The target was the ricin B-type lectin domain of hemolysin 4 from Aeromonas salmonicida.

Target sequence: RPVNLQLGGFDNRCLSAGAEHGLSAVTCDETSAAQSFIYDQYGRYVSALDTRRCLDGNNLGQLQSCRLSLGQRWEWKADSDALSNLSAHQLL

Starting minibinder sequence: MRLVGRPVRADGRPGRITVAAVAPAPGDRFAFVLVAMRDRRGERVYLALFFDIDTGRLYPLQARPRRQ

This is the structural model for those sequences.
Amino acid sequence: RPVNLQLGGFDNRCLSAGAEHGLSAVTCDETSAAQSFIYDQYGRYVSALDTRRCLDGNNLGQLQSCRLSLGQRWEWKADSDALSNLSAHQLL
Amino acid sequence: MRLVGRPVRADGRPGRITVAAVAPAPGDRFAFVLVAMRDRRGERVYLALFFDIDTGRLYPLQARPRRQ
Repeated sequence: RPVNLQLGGFDNRCLSAGAEHGLSAVTCDETSAAQSFIYDQYGRYVSALDTRRCLDGNNLGQLQSCRLSLGQRWEWKADSDALSNLSAHQLL
Repeated sequence: MRLVGRPVRADGRPGRITVAAVAPAPGDRFAFVLVAMRDRRGERVYLALFFDIDTGRLYPLQARPRRQ
């Protein structure tokens, strides 16, 4: 159920958020809890290391407190094999 | 379908990426870009991409199951 959030391509890089909640792109490591995220029923990627923190498309420098906002809602788009973030839907 | 290559413009025509938002990204090498594109079926998608400042390449954000 948990996932790595990978930057697609050949770089083998994954999002990692340690105890300070700052995000970095580091070598993918399936044993690292800092790279583990859970997709919840609200469409959010929740940190497995700190379940009060969520990935937010309005600020990918740091995990944000989980909330029900379009910036924290994500959809997988199969044709693009990429995550889309719903925050941009309101701008277009 | 893979994202690397020529993106489709938001109006469905082949062309450049239309930037919808720019946000802080991990580290000092990548910029996070939210872009409006159309997929091969013509549907509008809003994709999270990482721009590698060093190489100029765009990388999609993807969820991969964790397993050994």

All structures and effects of sequence changes were inferred from computational predictions, not measured.

## Design 1: Leu3 and Arg66

The first design changed two binder loop residues, leucine 3 to threonine and arginine 66 to tyrosine. Leu3 made no lasting target contact, whereas Arg66 hydrogen-bonded to the target's Pro2, Asn4, Glu30 and Ser32. With both replacements, predicted affinity was preserved, and the starting sequence remained the current lead.

The binder shifted, and Tyr66 lay against much the same patch, keeping only the hydrogen bond to target Asn4. The arginine's other bonds appeared dispensable.

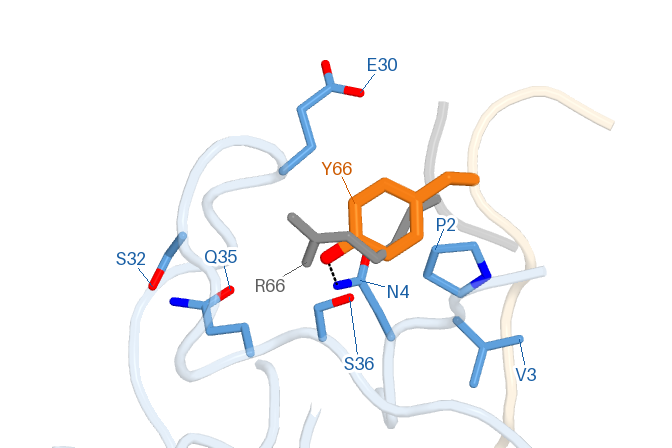
Arginine 66 (gray) to tyrosine (orange), with target residues including Pro2, Asn4 and Glu30 in blue. Here and below, any dashes link polar atoms that lie close in one sampled model; the text goes by what most predictions agree on, which may be fewer bonds.

## Design 2: Leu61

In the binder's fifth strand, Leu61 nestled among target Leu5, Leu15, Trp74 and Leu83, pairing its backbone with Leu83. Changing leucine 61 to proline left predicted binding about the same, and it was not kept.

Proline has no amide hydrogen to donate, and the backbone bond disappeared. The binder settled differently, with Pro61 against target Trp76 and Leu83, and its Phe32 against target Leu15 and Leu55, which may have compensated.

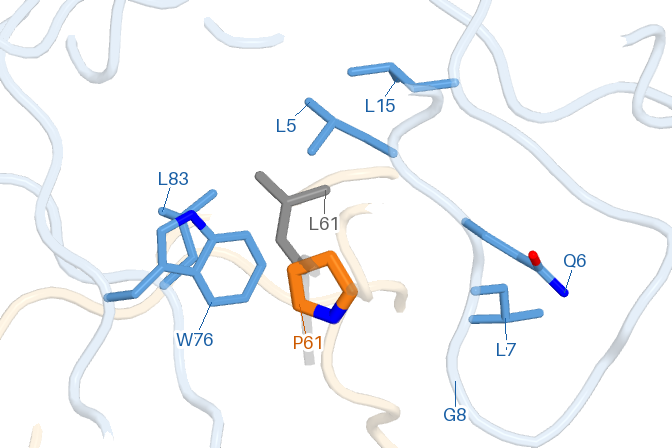
Leucine 61 to proline, with target Leu5, Leu15, Trp76 and Leu83.

## Design 3: Tyr59 and Ala63

This design changed tyrosine 59 to alanine and alanine 63 to glycine in the same binder strand. Tyr59 had touched target Gly9, and Ala63 target Val3 and Tyr45. Binding was expected to be weaker than the current lead's.

The variant could not be placed reliably on the target. Lost packing or a more flexible strand could have been responsible, but the replacements were not tested separately.

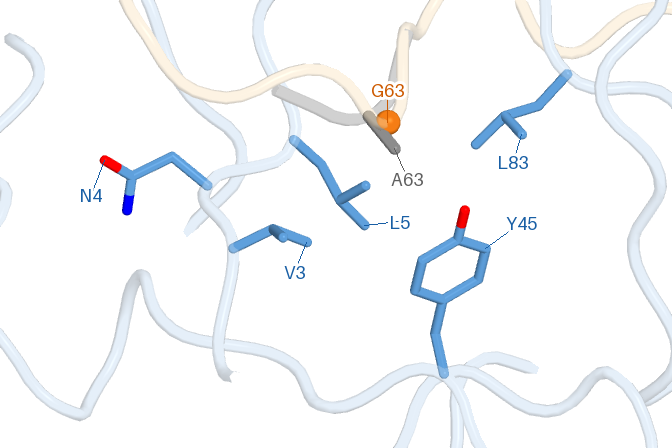
Alanine 63 to glycine, with target Val3 and Tyr45.

## Design 4: Pro26, Asp39 and Arg66

The binder replacements were proline 26 to tyrosine, aspartate 39 to serine and arginine 66 to serine. Loop residue Pro26 had rested on target Leu23, Ser24 and Leu60, third-strand Asp39 near the like-charged target Asp79, and Arg66 around target Asn4 and Glu30. Modelled affinity held steady, and the current lead stood.

Tyr26 reached further, to target Leu15 and Gly61, Ser39 lost touch with the target, and Ser66 retained only target Pro2 and Val3. Gains and losses may have cancelled.

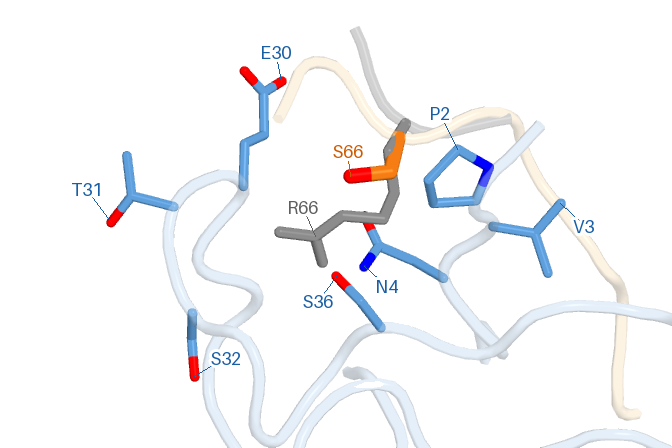
Arginine 66 to serine, with target Pro2, Val3, Asn4 and Glu30.

## Design 5: Leu61 and Arg66

Leucine 61 to histidine was combined with arginine 66 to lysine, altering the binder's contacts with the target's hydrophobic cluster around Leu83 and its polar patch around Glu30. The pair severely impaired predicted binding.

No dependable arrangement of the complex emerged. Since position 66 had accepted tyrosine and serine, the likelier cause was histidine's polar ring among nonpolar side chains, although it was not isolated.

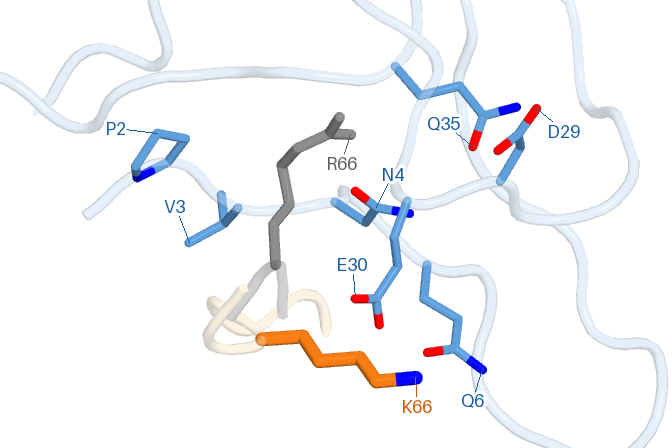
Arginine 66 to lysine, overlaid on the earlier design's pose, with target Pro2, Asn4 and Glu30.

## Design 6: Phe50

Phe50, in the binder's fourth strand, lay against target Leu7 and Leu60. For the phenylalanine 50 to leucine variant, expected binding was on par with that of the current lead, which was retained.

Leu50 still met target Leu7 but no longer reached Leu60. A smaller hydrophobic side chain apparently sufficed.

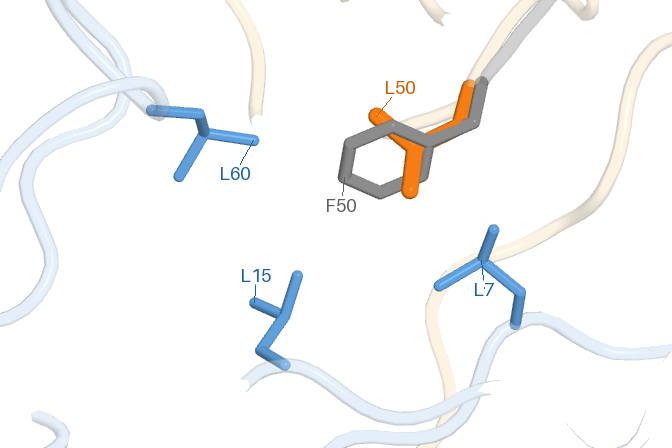
Phenylalanine 50 to leucine, with target Leu7, Leu15 and Leu60.

## Design 7: Ala63

Alanine 63 to leucine enlarged the binder side chain facing target Val3 and Tyr45. With this replacement, computed affinity was essentially unchanged, so the alanine stayed.

Leu63 touched the same partners, while binder Arg66 lost its hold on target Pro2 and Val3. The site seemed to accommodate the extra bulk without rewarding it.

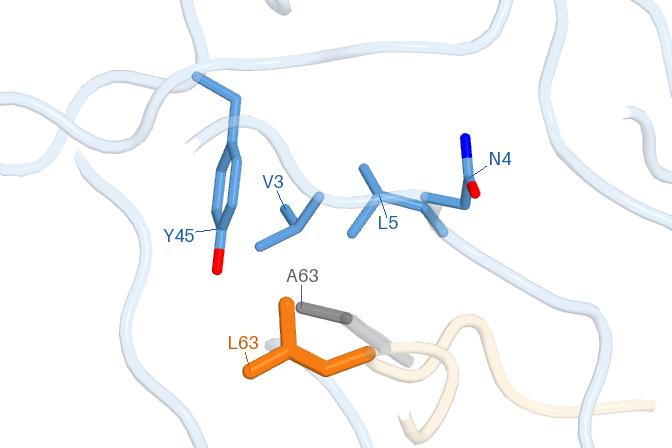
Alanine 63 to leucine, with target Val3 and Tyr45.

## Design 8: Leu61

Leucine 61 to tyrosine was made alone, at the binder position surrounded by target Leu5, Leu15, Trp74 and Leu83. It greatly weakened predicted binding.

The prediction gave no trustworthy contacts. Taken with the proline and histidine variants, the result suggested that this pocket suited compact aliphatic residues and resisted bulky rings bearing polar groups.

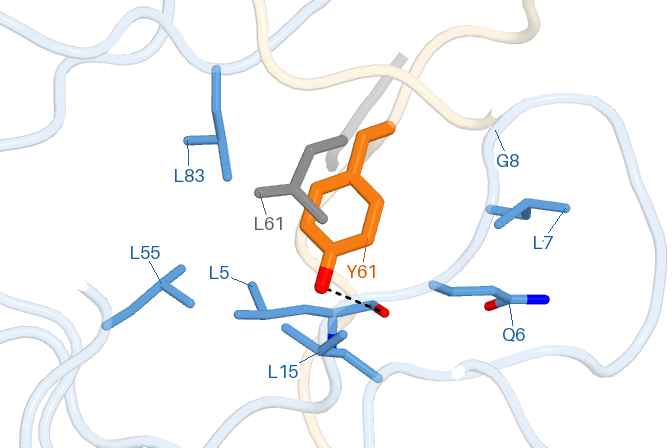
Leucine 61 to tyrosine, with target Leu5, Leu15 and Leu83.

## Design 9: Phe50 and Arg67

This design changed the binder's phenylalanine 50 to histidine and arginine 67 to leucine. Phe50 had contacted target Leu7 and Leu60, and the backbone of loop residue Arg67 had bonded to target Glu30. The variant was expected to bind less tightly than the current lead.

Its position on the target was uncertain. Placing polar histidine against leucines was a plausible cost, though a contribution from Leu67 could not be excluded.

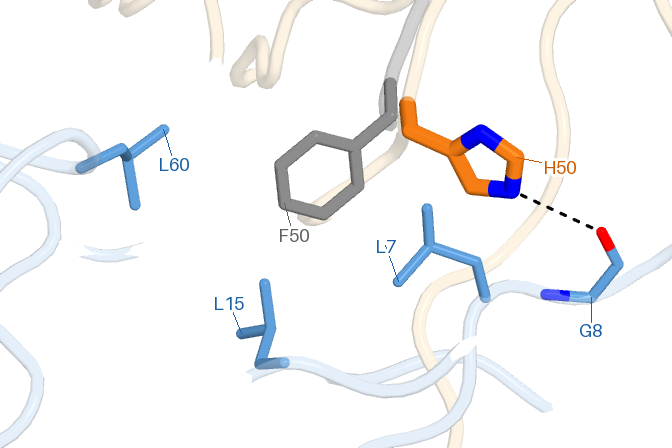
Phenylalanine 50 to histidine, with target Leu7, Leu15 and Leu60.

## Design 10: Arg67

Arginine 67 to glutamate reversed the charge of the binder residue whose backbone bonded to target Glu30. Predicted affinity was maintained, and the current lead did not change.

Glu67 only grazed target Glu30, suggesting that neither the bond nor the positive charge mattered much so near the binder's end.

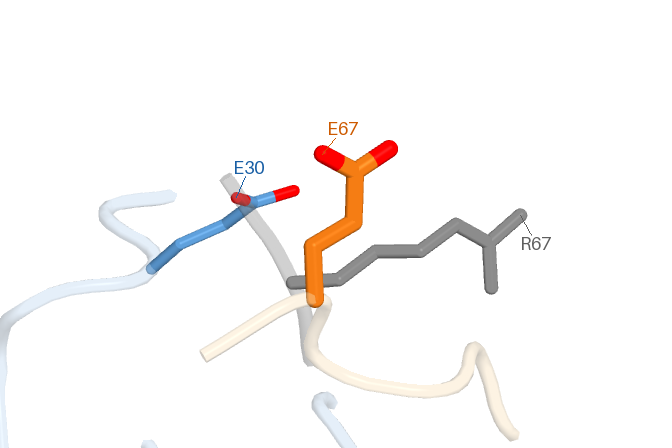
Arginine 67 to glutamate, with target Glu30.

## Design 11: Gln62

Gln62, in the binder's fifth strand, paired its backbone with target Gln6 and hydrogen-bonded to target Asp81. Changing glutamine 62 to glutamate hardly moved modelled binding and was not carried forward.

Glu62 lost the bonds to Asp81, as might be expected between two acids, and touched target Trp76. The backbone pairing survived and was probably the more important interaction.

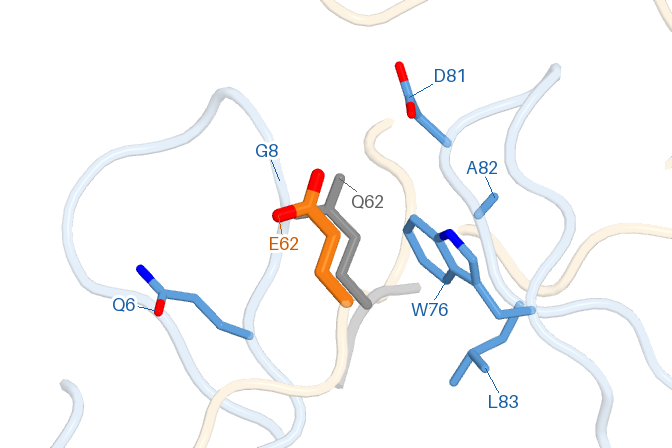
Glutamine 62 to glutamate, with target Gln6, Trp76 and Asp81.

## Design 12: Pro60 and Pro65

Proline 60 to glutamine and proline 65 to lysine both altered the binder's fifth strand. Pro60 had shared a backbone bond with target Gly8 and touched Ala82, while Pro65 had merely brushed target Pro2, Val3 and Glu30. Expected binding fell below the current lead's.

Without a reliable model of the complex, contacts could not explain the loss or assign it to either replacement.

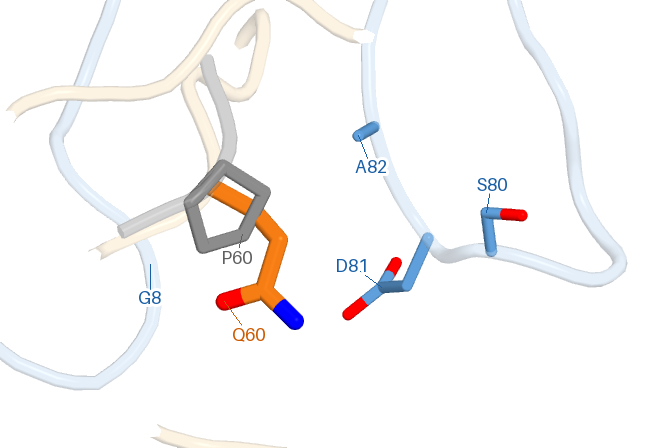
Proline 60 to glutamine, with target Gly8, Asp81 and Ala82.

## Design 13: Phe32

Phe32, in the binder's third strand, leaned on target Gly57 and Leu60. When phenylalanine 32 was changed to leucine, predicted affinity climbed, and this design became the current lead.

Leu32 contacted target Leu15 and Leu60, and binder Leu34 gained target Gly57 and Leu60, although the binder's Pro24 and Pro26 lost contacts. The smaller side chain probably let the strand fit the hydrophobic surface more closely.

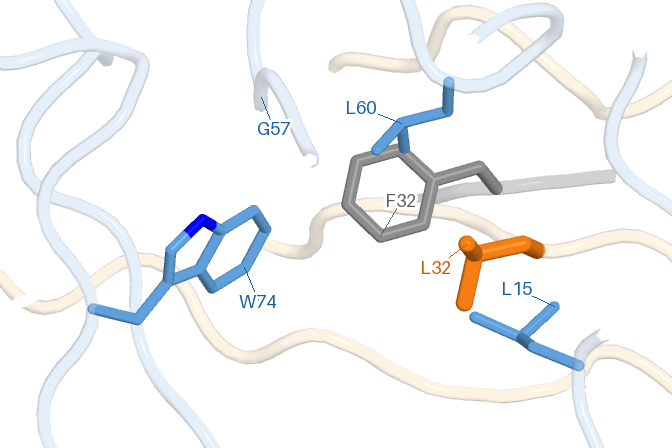
Phenylalanine 32 to leucine, with target Leu15, Gly57 and Leu60.

## Design 14: Ala63 and Arg64

The next binder replacements were alanine 63 to tyrosine and arginine 64 to isoleucine. Ala63 had faced target Val3 and Tyr45, while Arg64 had paired its backbone with target Asn4 and touched Gln6. Together they sharply reduced predicted binding.

No convincing bound structure was obtained. Tyrosine may have overfilled a site that had room for leucine, or isoleucine may have suited the polar neighbours poorly.

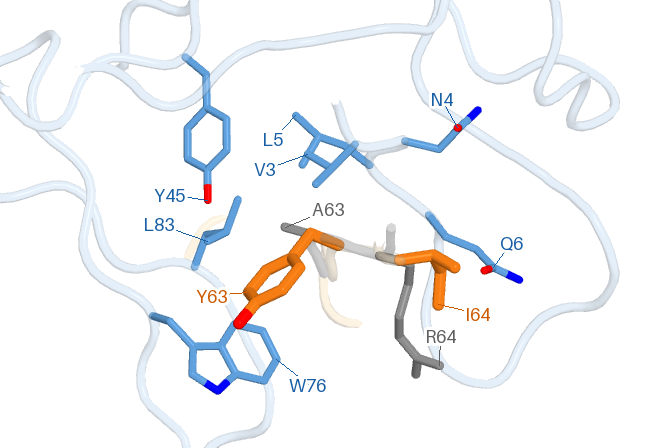
Alanine 63 to tyrosine and arginine 64 to isoleucine, with target Val3, Asn4, Gln6 and Tyr45.

## Design 15: Ala10, Asp28 and Pro60

This design changed the binder's alanine 10 to phenylalanine, aspartate 28 to valine and proline 60 to threonine. First-strand Ala10 had no consistent partner, loop residue Asp28 skimmed target Ser24 and Ala25, and Pro60 met target Gly8 and Ala82. Binding was expected to be far stronger than the current lead's, and all three were carried forward.

Val28 settled against the target's Phe10, Thr60 kept the backbone bond to target Gly8, and the binder's own Phe10 scarcely reached target Ser80. Binder Pro24 also gained a backbone bond with target Ala25. A better-seated, more hydrophobic loop and threonine's preference for strands were plausible contributors, but no replacement could be credited alone.

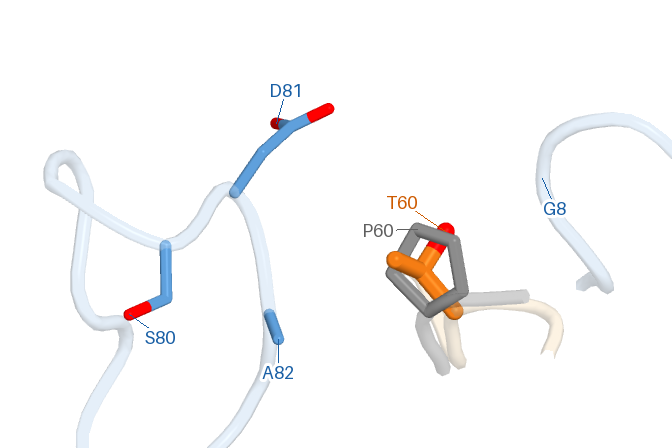
Proline 60 to threonine, with target Gly8, Asp81 and Ala82.

## Design 16: Leu32

In the current lead, binder Leu32 touched only target Leu60. On changing leucine 32 to tryptophan, computed affinity dropped, so the leucine stayed.

Trp32 added contacts with target Leu15, Leu23 and Leu55 and bonded to the backbone of Leu60. However, binder Leu34 lost target Leu60, and binder Phe50 lost target Ala25. Like the original phenylalanine, the large ring may have hindered its neighbours' packing.

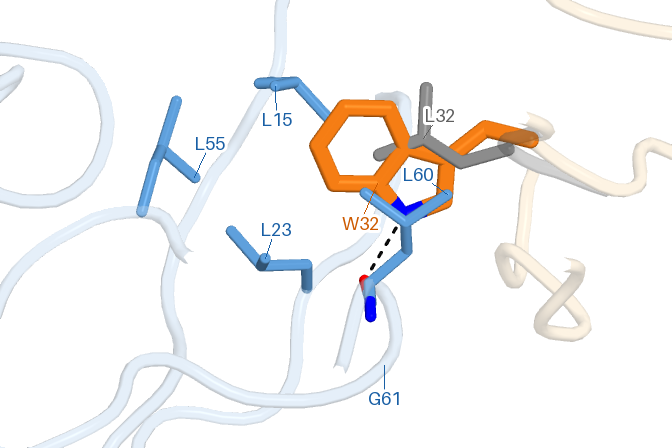
Leucine 32 to tryptophan, with target Leu15, Leu23, Leu55 and Leu60.

## Design 17: Ala23 and Tyr46

Alanine 23 to isoleucine was paired with tyrosine 46 to alanine. The binder's loop residue Ala23 had lightly touched target Leu23 and Ser24, while fourth-strand Tyr46 had paired its backbone with target Asn85 and rested on Ala88. The combination improved predicted binding and was kept.

Ile23 now packed against target Leu23 and Ser24. Ala46 retained the tyrosine's contacts and added a bond from its backbone to target Ser84. Fuller loop packing, a closer approach of the strand, or both could have accounted for the gain.

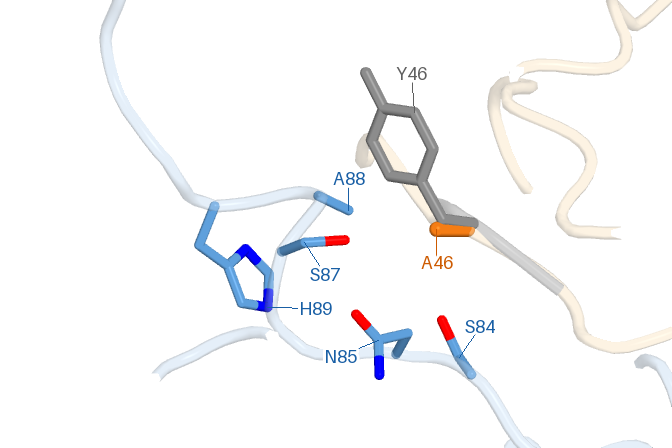
Tyrosine 46 to alanine, with target Ser84, Asn85 and Ala88.

## What the predictions favored

Design 17 ranked best overall, with predicted binding far stronger than the starting binder's. It carried Phe10, Ile23, Val28, Leu32, Ala46 and Thr60.

Final sequence: MRLVGRPVRFDGRPGRITVAAVIPAPGVRFALVLVAMRDRRGERVALALFFDIDTGRLYTLQARPRRQ

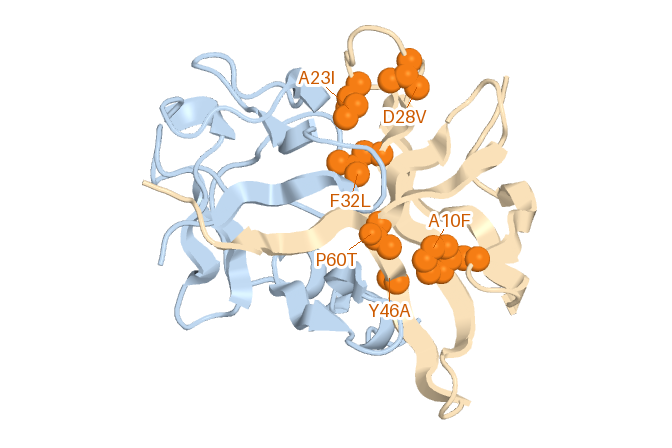
The final complex, with the target pale blue, the binder pale orange and side chains that differ from the start as orange spheres.

The modelled interface rested on backbone pairing around a hydrophobic centre. Binder positions 60, 62 and 64 paired with target Gly8, Gln6 and Asn4, while positions 46, 48 and 61 bonded to the target strand carrying Leu83 and Asn85. Binder Phe30, Leu32, Leu34, Phe50 and Leu61 covered the target's leucine-rich surface.

The predictions favored nonpolar side chains of moderate size: in the binder, leucine at 32 and 61, phenylalanine or leucine at 50, and alanine or leucine at 63. They also favored branched hydrophobic residues at 23 and 28, alanine at 46 and threonine at 60, although these were tested only in combinations. Positions 62, 66 and 67 tolerated the loss of polar contacts.

The clearest choices to avoid were tyrosine at 61 and large aromatic rings at 32. Combined replacements also cast doubt on histidine at 50 or 61 and on glycine or tyrosine at 63. Against this target, the predictions favored a close hydrophobic fit over added bulk.